Engineer: What surface of the target does this binder cover?

Analyst: It covers a patch of helices and loops on a cytochrome b5 heme-binding domain-containing protein. Leucines, a phenylalanine and an alanine lie beside a proline- and glycine-containing loop, with histidines and charged residues nearby.

Engineer: Here is the target sequence: MSEKSYTAAEVAAHNTEGDCWVIIGDDVYDVTEFLPDHPGGKKAILLFAGKDATEEFDMLHERRVIKKYAPKAHLGKLAKFYITSCINFDYIRLVFKFVSNVGVHRKSA

And the starting design, a 67-residue minibinder: NFAEYYGRASYMADLFIKELMDILDGDYTEGDLERFFDDARRQLSPKQVRGFERLRDLEIAEKRANQ

The predicted pose of the binder on its target:
């Protein structure tokens, strides 16, 4: 349970009222069965179906309310390695910065 | 017991969430939103009020995207 990981792409596939997952912080929640019990209604949660709701959740609620009212909703962790496994993003940025700097210095040398 | 308590501040925020979504789902006026936010400012923290401003903007954008 606490060791299972999900990618953002996997979470995004669960974006309907009948199959609704959300990301809050580093955690993934299946809130499908909680939707009818949410005092603020289903619609506000459905805005974030399959998406990251961390900022909006933290502005309105404390994280501990999840454990009190939807304790069975927790599925696992958001997979950080997919962002890190897009090493080409950060590596490409670093290489591009290097190439730009080398080009300038080559012209000066 | 997790089931017995739903933090007072979070419960109040949920009641305001319901009201805001109901307003935005109907034929609201600028005055309707102004009264909502005046009420929210009196009862909720400034951070929570900013959260409602963001929620309003997200719902409006969602509705435009579905047209």
């Amino acid at each position: 349970m606490s060791e299972k990981s999900y990618t953002a792409a996997e979470v995004a596939a669960h974006n309907t009222e009948g199959d609704c997952w959300v990301i809050i912080g580093d955690d993934v929640y299946d809130v499908t069965e909680f939707l009818p019990d949410h005092p603020g209604g289903k619609k506000a949660i459905l805005l974030f179906a399959g998406k990251d709701a961390t900022e909006e959740f933290d502005m309105l609620h404390e994280r501990r309310v999840i454990k009190k009212y939807a304790p069975k909703a927790h599925l696992g962790k958001l997979a950080k390695f997919y962002i890190t496994s897009c090493i080409n993003f950060d590596y490409i940025r670093l290489v591009f910065k290097f190439v730009s700097n080398v080009g300038v210095h080559r012209k000066s040398a | 017991n997790f089931a017995e308590y739903y933090g007072r501040a979070s419960y109040m925020a949920d009641l305001f969430i319901k009201e805001l979504m109901d307003i935005l789902d109907g034929d609201y006026t600028e005055g309707d939103l102004e009264r909502f936010f005046d009420d929210a400012r009196r009862q909720l923290s400034p951070k929570q009020v900013r959260g409602f401003e963001r929620l309003r903007d997200l719902e409006i954008a969602e509705k435009r995207a579905n047209q």

What kind of evidence do we have?

Analyst: Every complex is a model, and every binding outcome is predicted from those models, not measured. The binder meets the target mainly through its second and fourth helices. Each design is compared with the working design, meaning the best so far.

Engineer: Take F2D. The binder's Phe2, in helix 1, only grazes target Lys68. What does aspartate do?

Analyst: Computed binding stays about level, so the start remains the working design. Asp2 makes no lasting contact with the target, which suggests the phenylalanine's light touch contributes little.

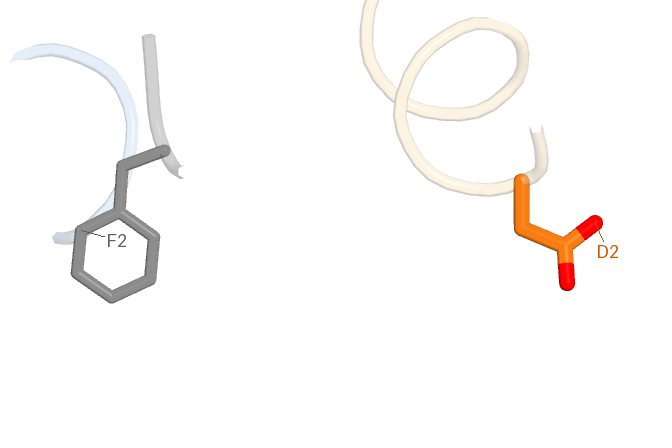
F2D, with the old binder overlaid on the new pose, the old side chain gray and the new one orange; target residues, blue in close-ups, are too distant to appear here. Here and below, any dashes link polar atoms that lie close in one sampled model; the text follows the consensus of the predictions, so the two can differ.

Engineer: What about F2M+E59K? That replaces the same phenylalanine, plus Glu59 in helix 4, which rests against target Leu47.

Analyst: This design is predicted to bind better and becomes the working design. Met2 has no steady target contact, and Lys59 still meets Leu47. Elsewhere, binder Asp25 now packs against target Lys43, and binder Leu55 against target Leu60. Lysine may suit a nonpolar neighbor better than glutamate does, but neither swap can be credited alone.

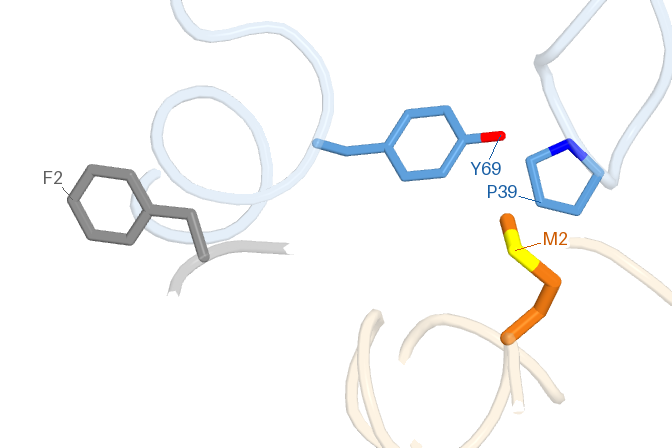
F2M, with the old binder overlaid on the new pose, near target Pro39 and Tyr69.

Engineer: Binder Ile17, in helix 2, lies against target Gly40 and Leu60. How does I17F fare?

Analyst: It is expected to be a far weaker binder, so Ile17 stays. The model gives no reliable placement for this design, leaving its contacts unknown. Plausibly, a rigid aromatic ring is too bulky this close to the target's loop.

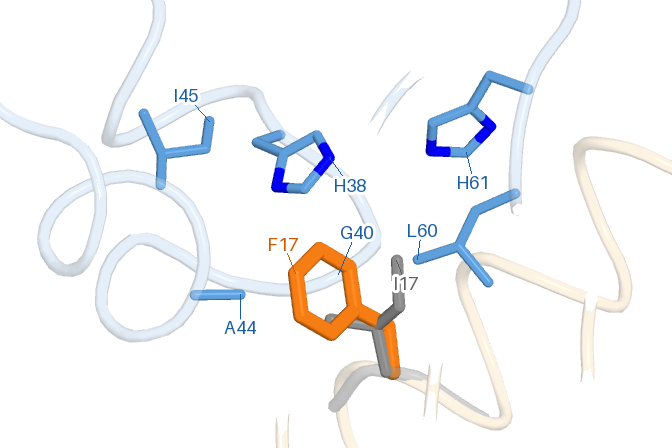
I17F superimposed on the earlier design's pose, among target His38, Gly40, Ala44, Ile45, Leu60 and His61.

Engineer: And D14T+K47Q? What do the old residues touch?

Analyst: Binder Asp14, in helix 2, hydrogen-bonds to target His38 and His61 and packs along His38, Pro39 and Gly40. Binder Lys47, in helix 4, touches target Met59. With both swaps, computed binding goes down sharply, and neither is kept.

Thr14 retains only Pro39, while Gln47 keeps Met59 and hydrogen-bonds to the backbone of target Asp58. Binder Met21 gains target Leu47, but binder Gln48 loses its hydrogen bond to the target's Leu60 backbone. The lost histidine bonds are a likely cause, though the swaps are not separated.

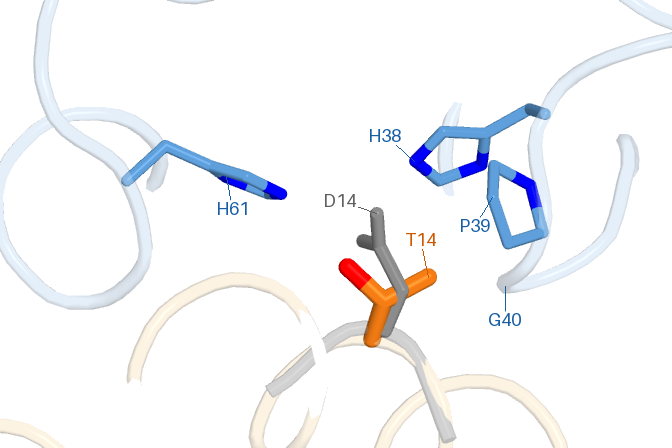
D14T beside target His38, Pro39, Gly40 and His61.

Engineer: In helix 4, binder Leu55 contacts target Phe48 and Leu60. What happens with L55W?

Analyst: Predicted binding is essentially unchanged, and the working design keeps leucine. Trp55 spreads across target Ala44, Phe48, Glu56 and Leu60 and hydrogen-bonds to the Glu56 backbone. The binder's Gly7 backbone gains a hydrogen bond to target Tyr69, and its Ser10 meets target His61, but its Asp14 loses the His38 bond. Gains and losses may cancel.

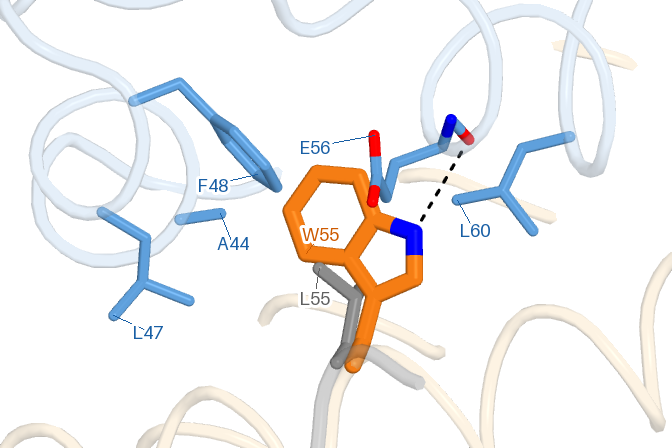
L55W with target Ala44, Leu47, Phe48, Glu56 and Leu60.

Engineer: K18V+M21Y changes helix 2, where Lys18 touches target Gly40 and Met21 lies on target Lys43 and Ala44. What is the result?

Analyst: The pair is predicted to bind much worse and is dropped. There is no trustworthy pose from which to read contacts. Tyrosine might crowd the target helix, and valine is a poorer helix former than lysine, so either could be responsible.

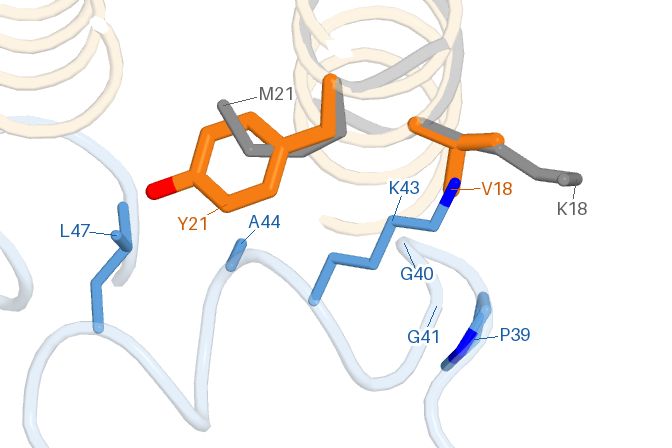
K18V+M21Y superimposed on the earlier design's pose, near target Pro39, Gly40, Gly41, Lys43, Ala44 and Leu47.

Engineer: What if only that lysine against target Gly40 changes, as in K18Q?

Analyst: Computed binding goes down, so Lys18 remains. Gln18 still touches Gly40, so the contacts do not explain the drop. Lysine's charge or longer chain may matter.

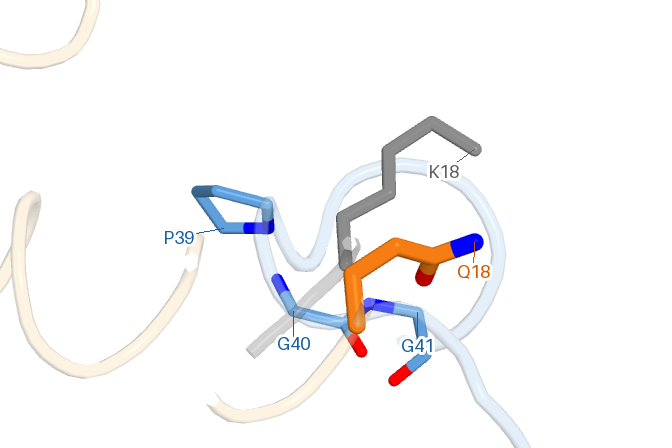
K18Q next to target Pro39, Gly40 and Gly41.

Engineer: Neither Asn1, at the binder's tip, nor Leu24, in helix 2, touches the target consistently. How does N1S+L24I compare?

Analyst: It is expected to be a stronger binder, and both swaps enter the working design. Ser1 and Ile24 make no steady contact either, although binder Asp22 gains a salt bridge to target Lys43. A small adjustment of helix 2 is conceivable, but the effect cannot be assigned to either swap.

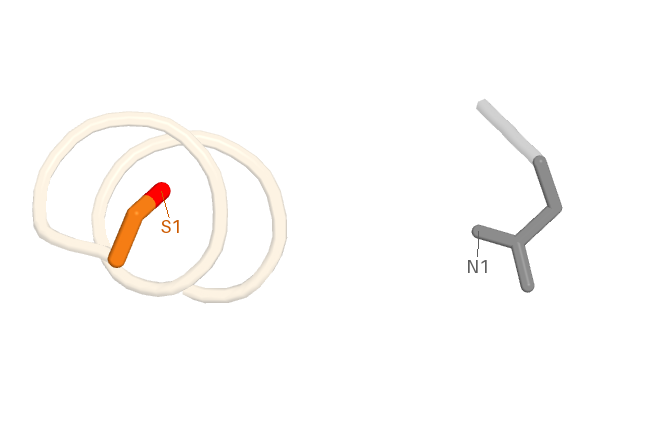
N1S, with the old binder overlaid on the new pose and no target residue near enough to show.

Engineer: Binder Ser10, in helix 2, just brushes target His61 and Val65. What does S10T give?

Analyst: It gives about the same computed binding, and serine stays. Thr10 leans on target Tyr69, so the extra methyl group appears to fit without adding much.

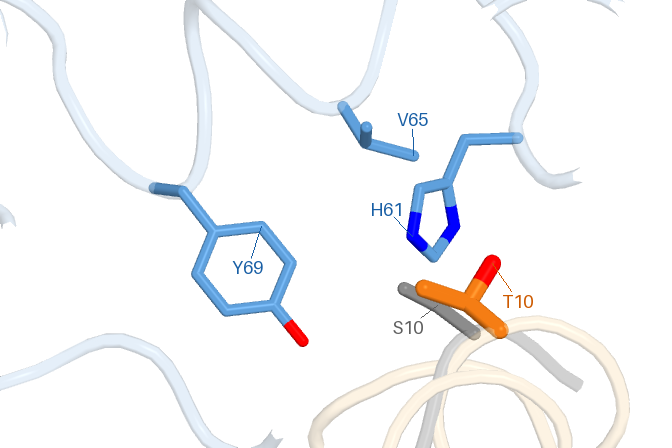
S10T with target His61, Val65 and Tyr69.

Engineer: And S10F+F52Y? Besides that serine, it replaces Phe52 in helix 4, which sits against target Leu60.

Analyst: That design is predicted to bind worse and is set aside. Phe10 reaches target His61, Glu62 and Val65, and Tyr52 keeps Leu60. The new ring may crowd the histidine's loop, or the tyrosine hydroxyl may be costly to bury. Broader contact does not guarantee a better prediction.

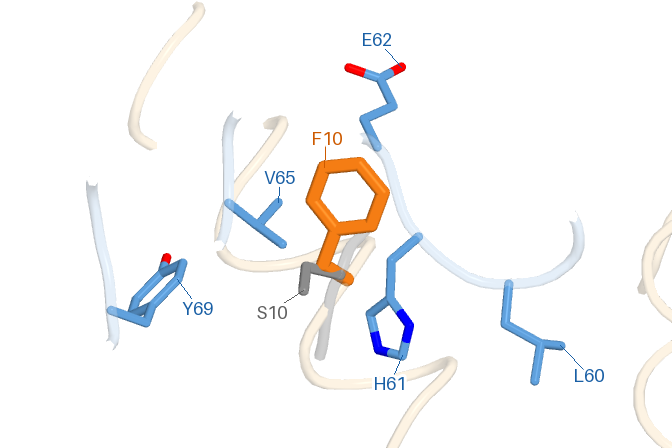
S10F among target Leu60, His61, Glu62, Val65 and Tyr69.

Engineer: How about I17L+D22Y in helix 2? Ile17 meets target Gly40 and Leu60, and Asp22 has that salt bridge to target Lys43.

Analyst: Computed binding hardly moves, so neither swap is adopted. Leu17 shifts to target Ala44, and Tyr22 has no stable partner. Binder Ser10 gains a hydrogen bond to target His61, and binder Leu55 reaches target Glu56. Unless the effects offset each other, position 17 accepts a similarly sized aliphatic residue and the salt bridge is dispensable.

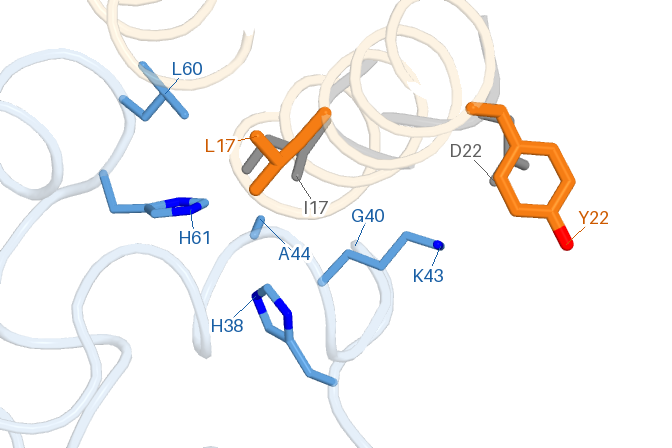
I17L+D22Y with target His38, Gly40, Lys43, Ala44, Leu60 and His61.

Engineer: Back at binder Leu55, against target Phe48 and Leu60, what does L55M do?

Analyst: Computed binding goes up, and Met55 joins the working design. It contacts target Ala44, Phe48 and Glu56. Binder Ser10 gains a hydrogen bond to target His61, while binder Ile17 loses target Gly40. Tryptophan reaches those same residues without benefit, so methionine's slimmer, flexible chain probably fits there more easily.

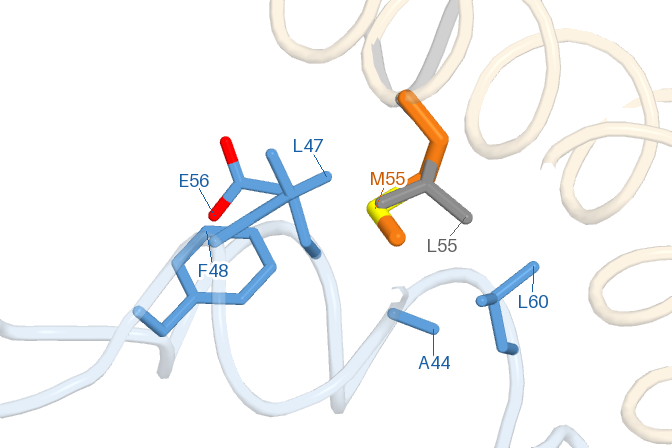
L55M amid target Ala44, Leu47, Phe48, Glu56 and Leu60.

Engineer: Consider M21Q+R54Q. Binder Met21 covers target Lys43 and Ala44. Arg54, in helix 4, lies along target Glu55, Glu56 and Met59, forming salt bridges with the glutamates.

Analyst: The result is expected to be a much weaker binder and is not carried forward. Its pose is too uncertain to describe. Glutamine would remove the charge that complements the glutamates and put a polar group by Ala44, and either could hurt.

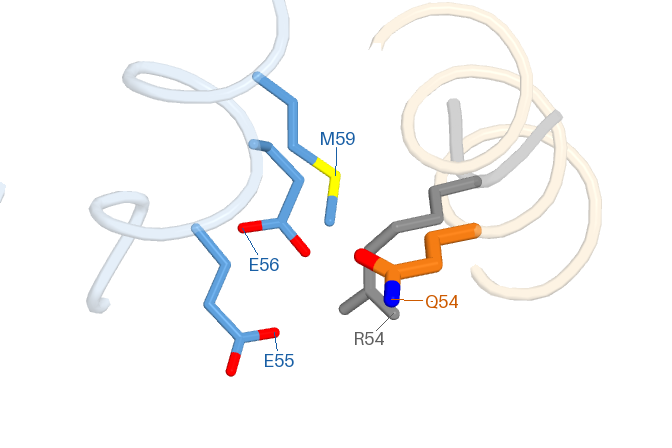
R54Q near target Glu55, Glu56 and Met59.

Engineer: In helix 4, Gln48 packs against target Leu60 and hydrogen-bonds to its backbone, and Lys59 touches target Leu47. What comes of Q48K+K59M?

Analyst: No real change in binding is predicted, and the working design stands. Lys48 keeps the packing without the hydrogen bond, and the binder's new Met59 only skims Leu47. Binder Asp25 stops packing against target Lys43, and binder Arg54 loses target Glu55, salt bridge included. These contacts may be secondary, or their loss may be offset.

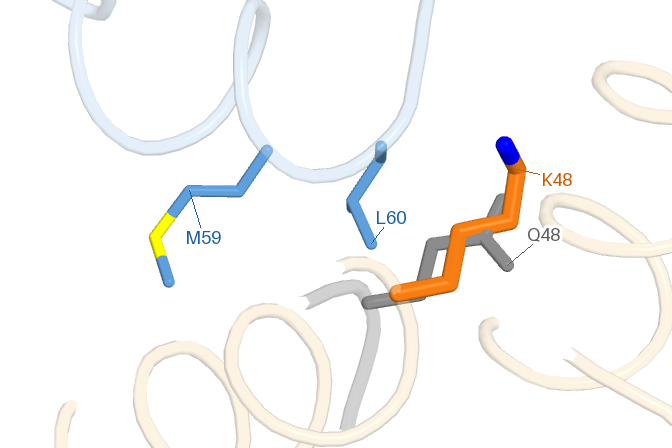
Q48K beside target Met59 and Leu60.

Engineer: Binder Leu58, also in helix 4, rests on target Phe48 and Glu56. What about L58R?

Analyst: It is predicted to bind worse, so leucine stays. Arg58 keeps Phe48 and forms a salt bridge with Glu56, but it also comes close to target Lys51. Repulsion between like charges, and perhaps poorer nonpolar packing, seems to outweigh the new bridge.

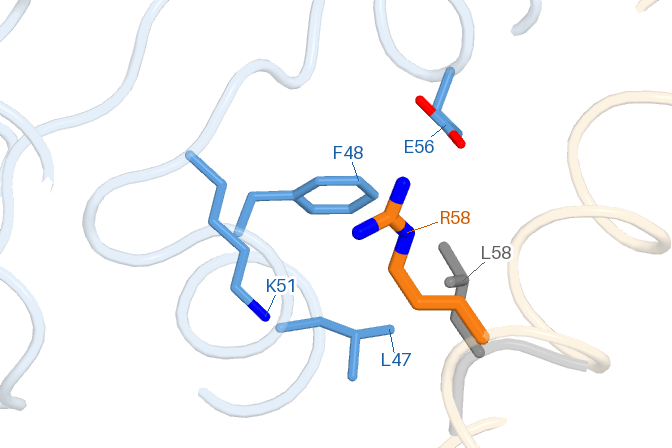
L58R with target Leu47, Phe48, Lys51 and Glu56.

Engineer: Binder Tyr11, in helix 2, sits on target Pro39, and binder Phe52 on target Leu60. How does Y11F+F52L do?

Analyst: Computed binding holds roughly steady, and the swaps are not retained. Phe11 and Leu52 keep the same partners. Binder Asp14 trades packing against target His38 for His61, and binder Ser10 loses its His61 hydrogen bond. Nonpolar contact may be enough at both swapped positions.

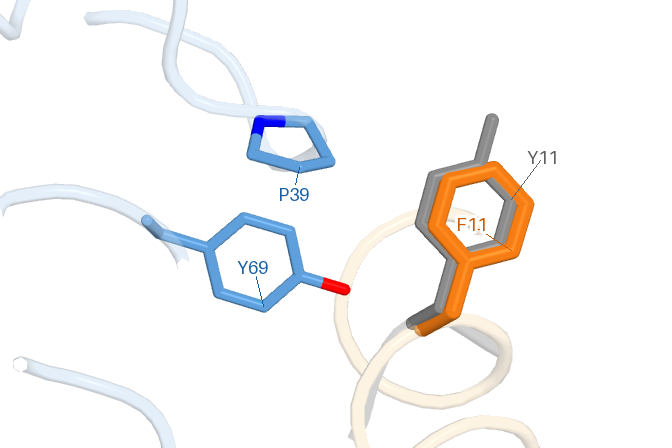
Y11F near target Pro39 and Tyr69.

Engineer: Leu44 lies in a binder loop, with no persistent target contact. What does L44V do?

Analyst: This design is predicted to bind better and takes over as the working design. Val44 has no persistent contact either, so the interface offers no explanation. An effect on the loop's shape is possible.

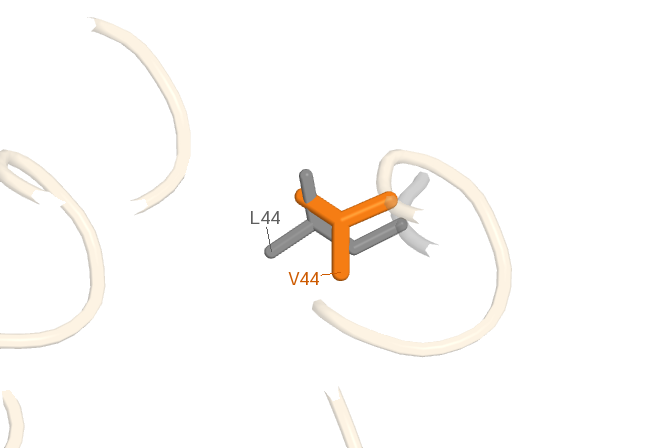
L44V, with no target residue close enough to appear.

Engineer: Which design comes out best overall?

Analyst: That one, carrying N1S+F2M+L24I+L44V+L55M+E59K. It is expected to be a far stronger binder than the start, and its interface is modeled with confidence. Its sequence is: SMAEYYGRASYMADLFIKELMDIIDGDYTEGDLERFFDDARRQVSPKQVRGFERMRDLKIAEKRANQ

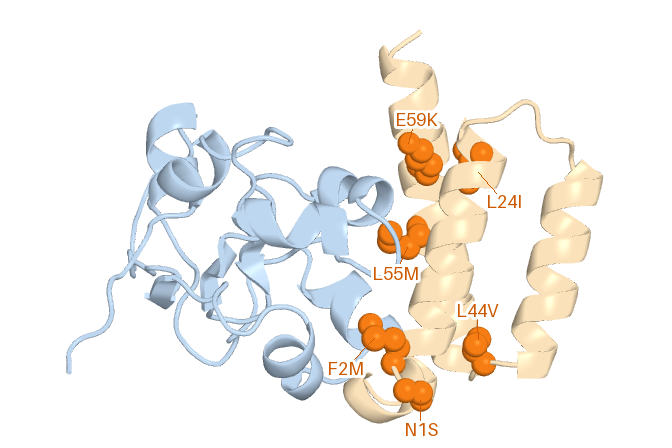
The whole final complex, with the target pale blue, the binder pale orange and side chains that differ from the start as orange spheres.

Engineer: So what does this target want from a binder?

Analyst: The predictions favor well-fitted nonpolar side chains bordered by matching polar groups. On binder helix 2, that means an aromatic ring at 11 against target Pro39, a medium aliphatic residue at 17, and lysine at 18 beside target Gly40. A small residue at 10 and aspartate at 14 suit target His61. In the final model both hydrogen-bond to it, and Asp14 also bonds to target Tyr69.

On helix 4, they favor methionine at 55 and leucine at 58 over target Phe48, with a nonpolar residue at 52 against target Leu60. Binder Met21 on target Ala44 and binder Arg54 paired with target Glu56 look worth keeping, although their evidence, like that for Asp14, comes only from paired swaps. Positions away from the interface can also matter.

The predictions disfavor phenylalanine at 17, glutamine at 18, and arginine at 58 near target Lys51. Less certainly, they argue against large rings at 10 or 21 and against removing the charges at 14 and 54.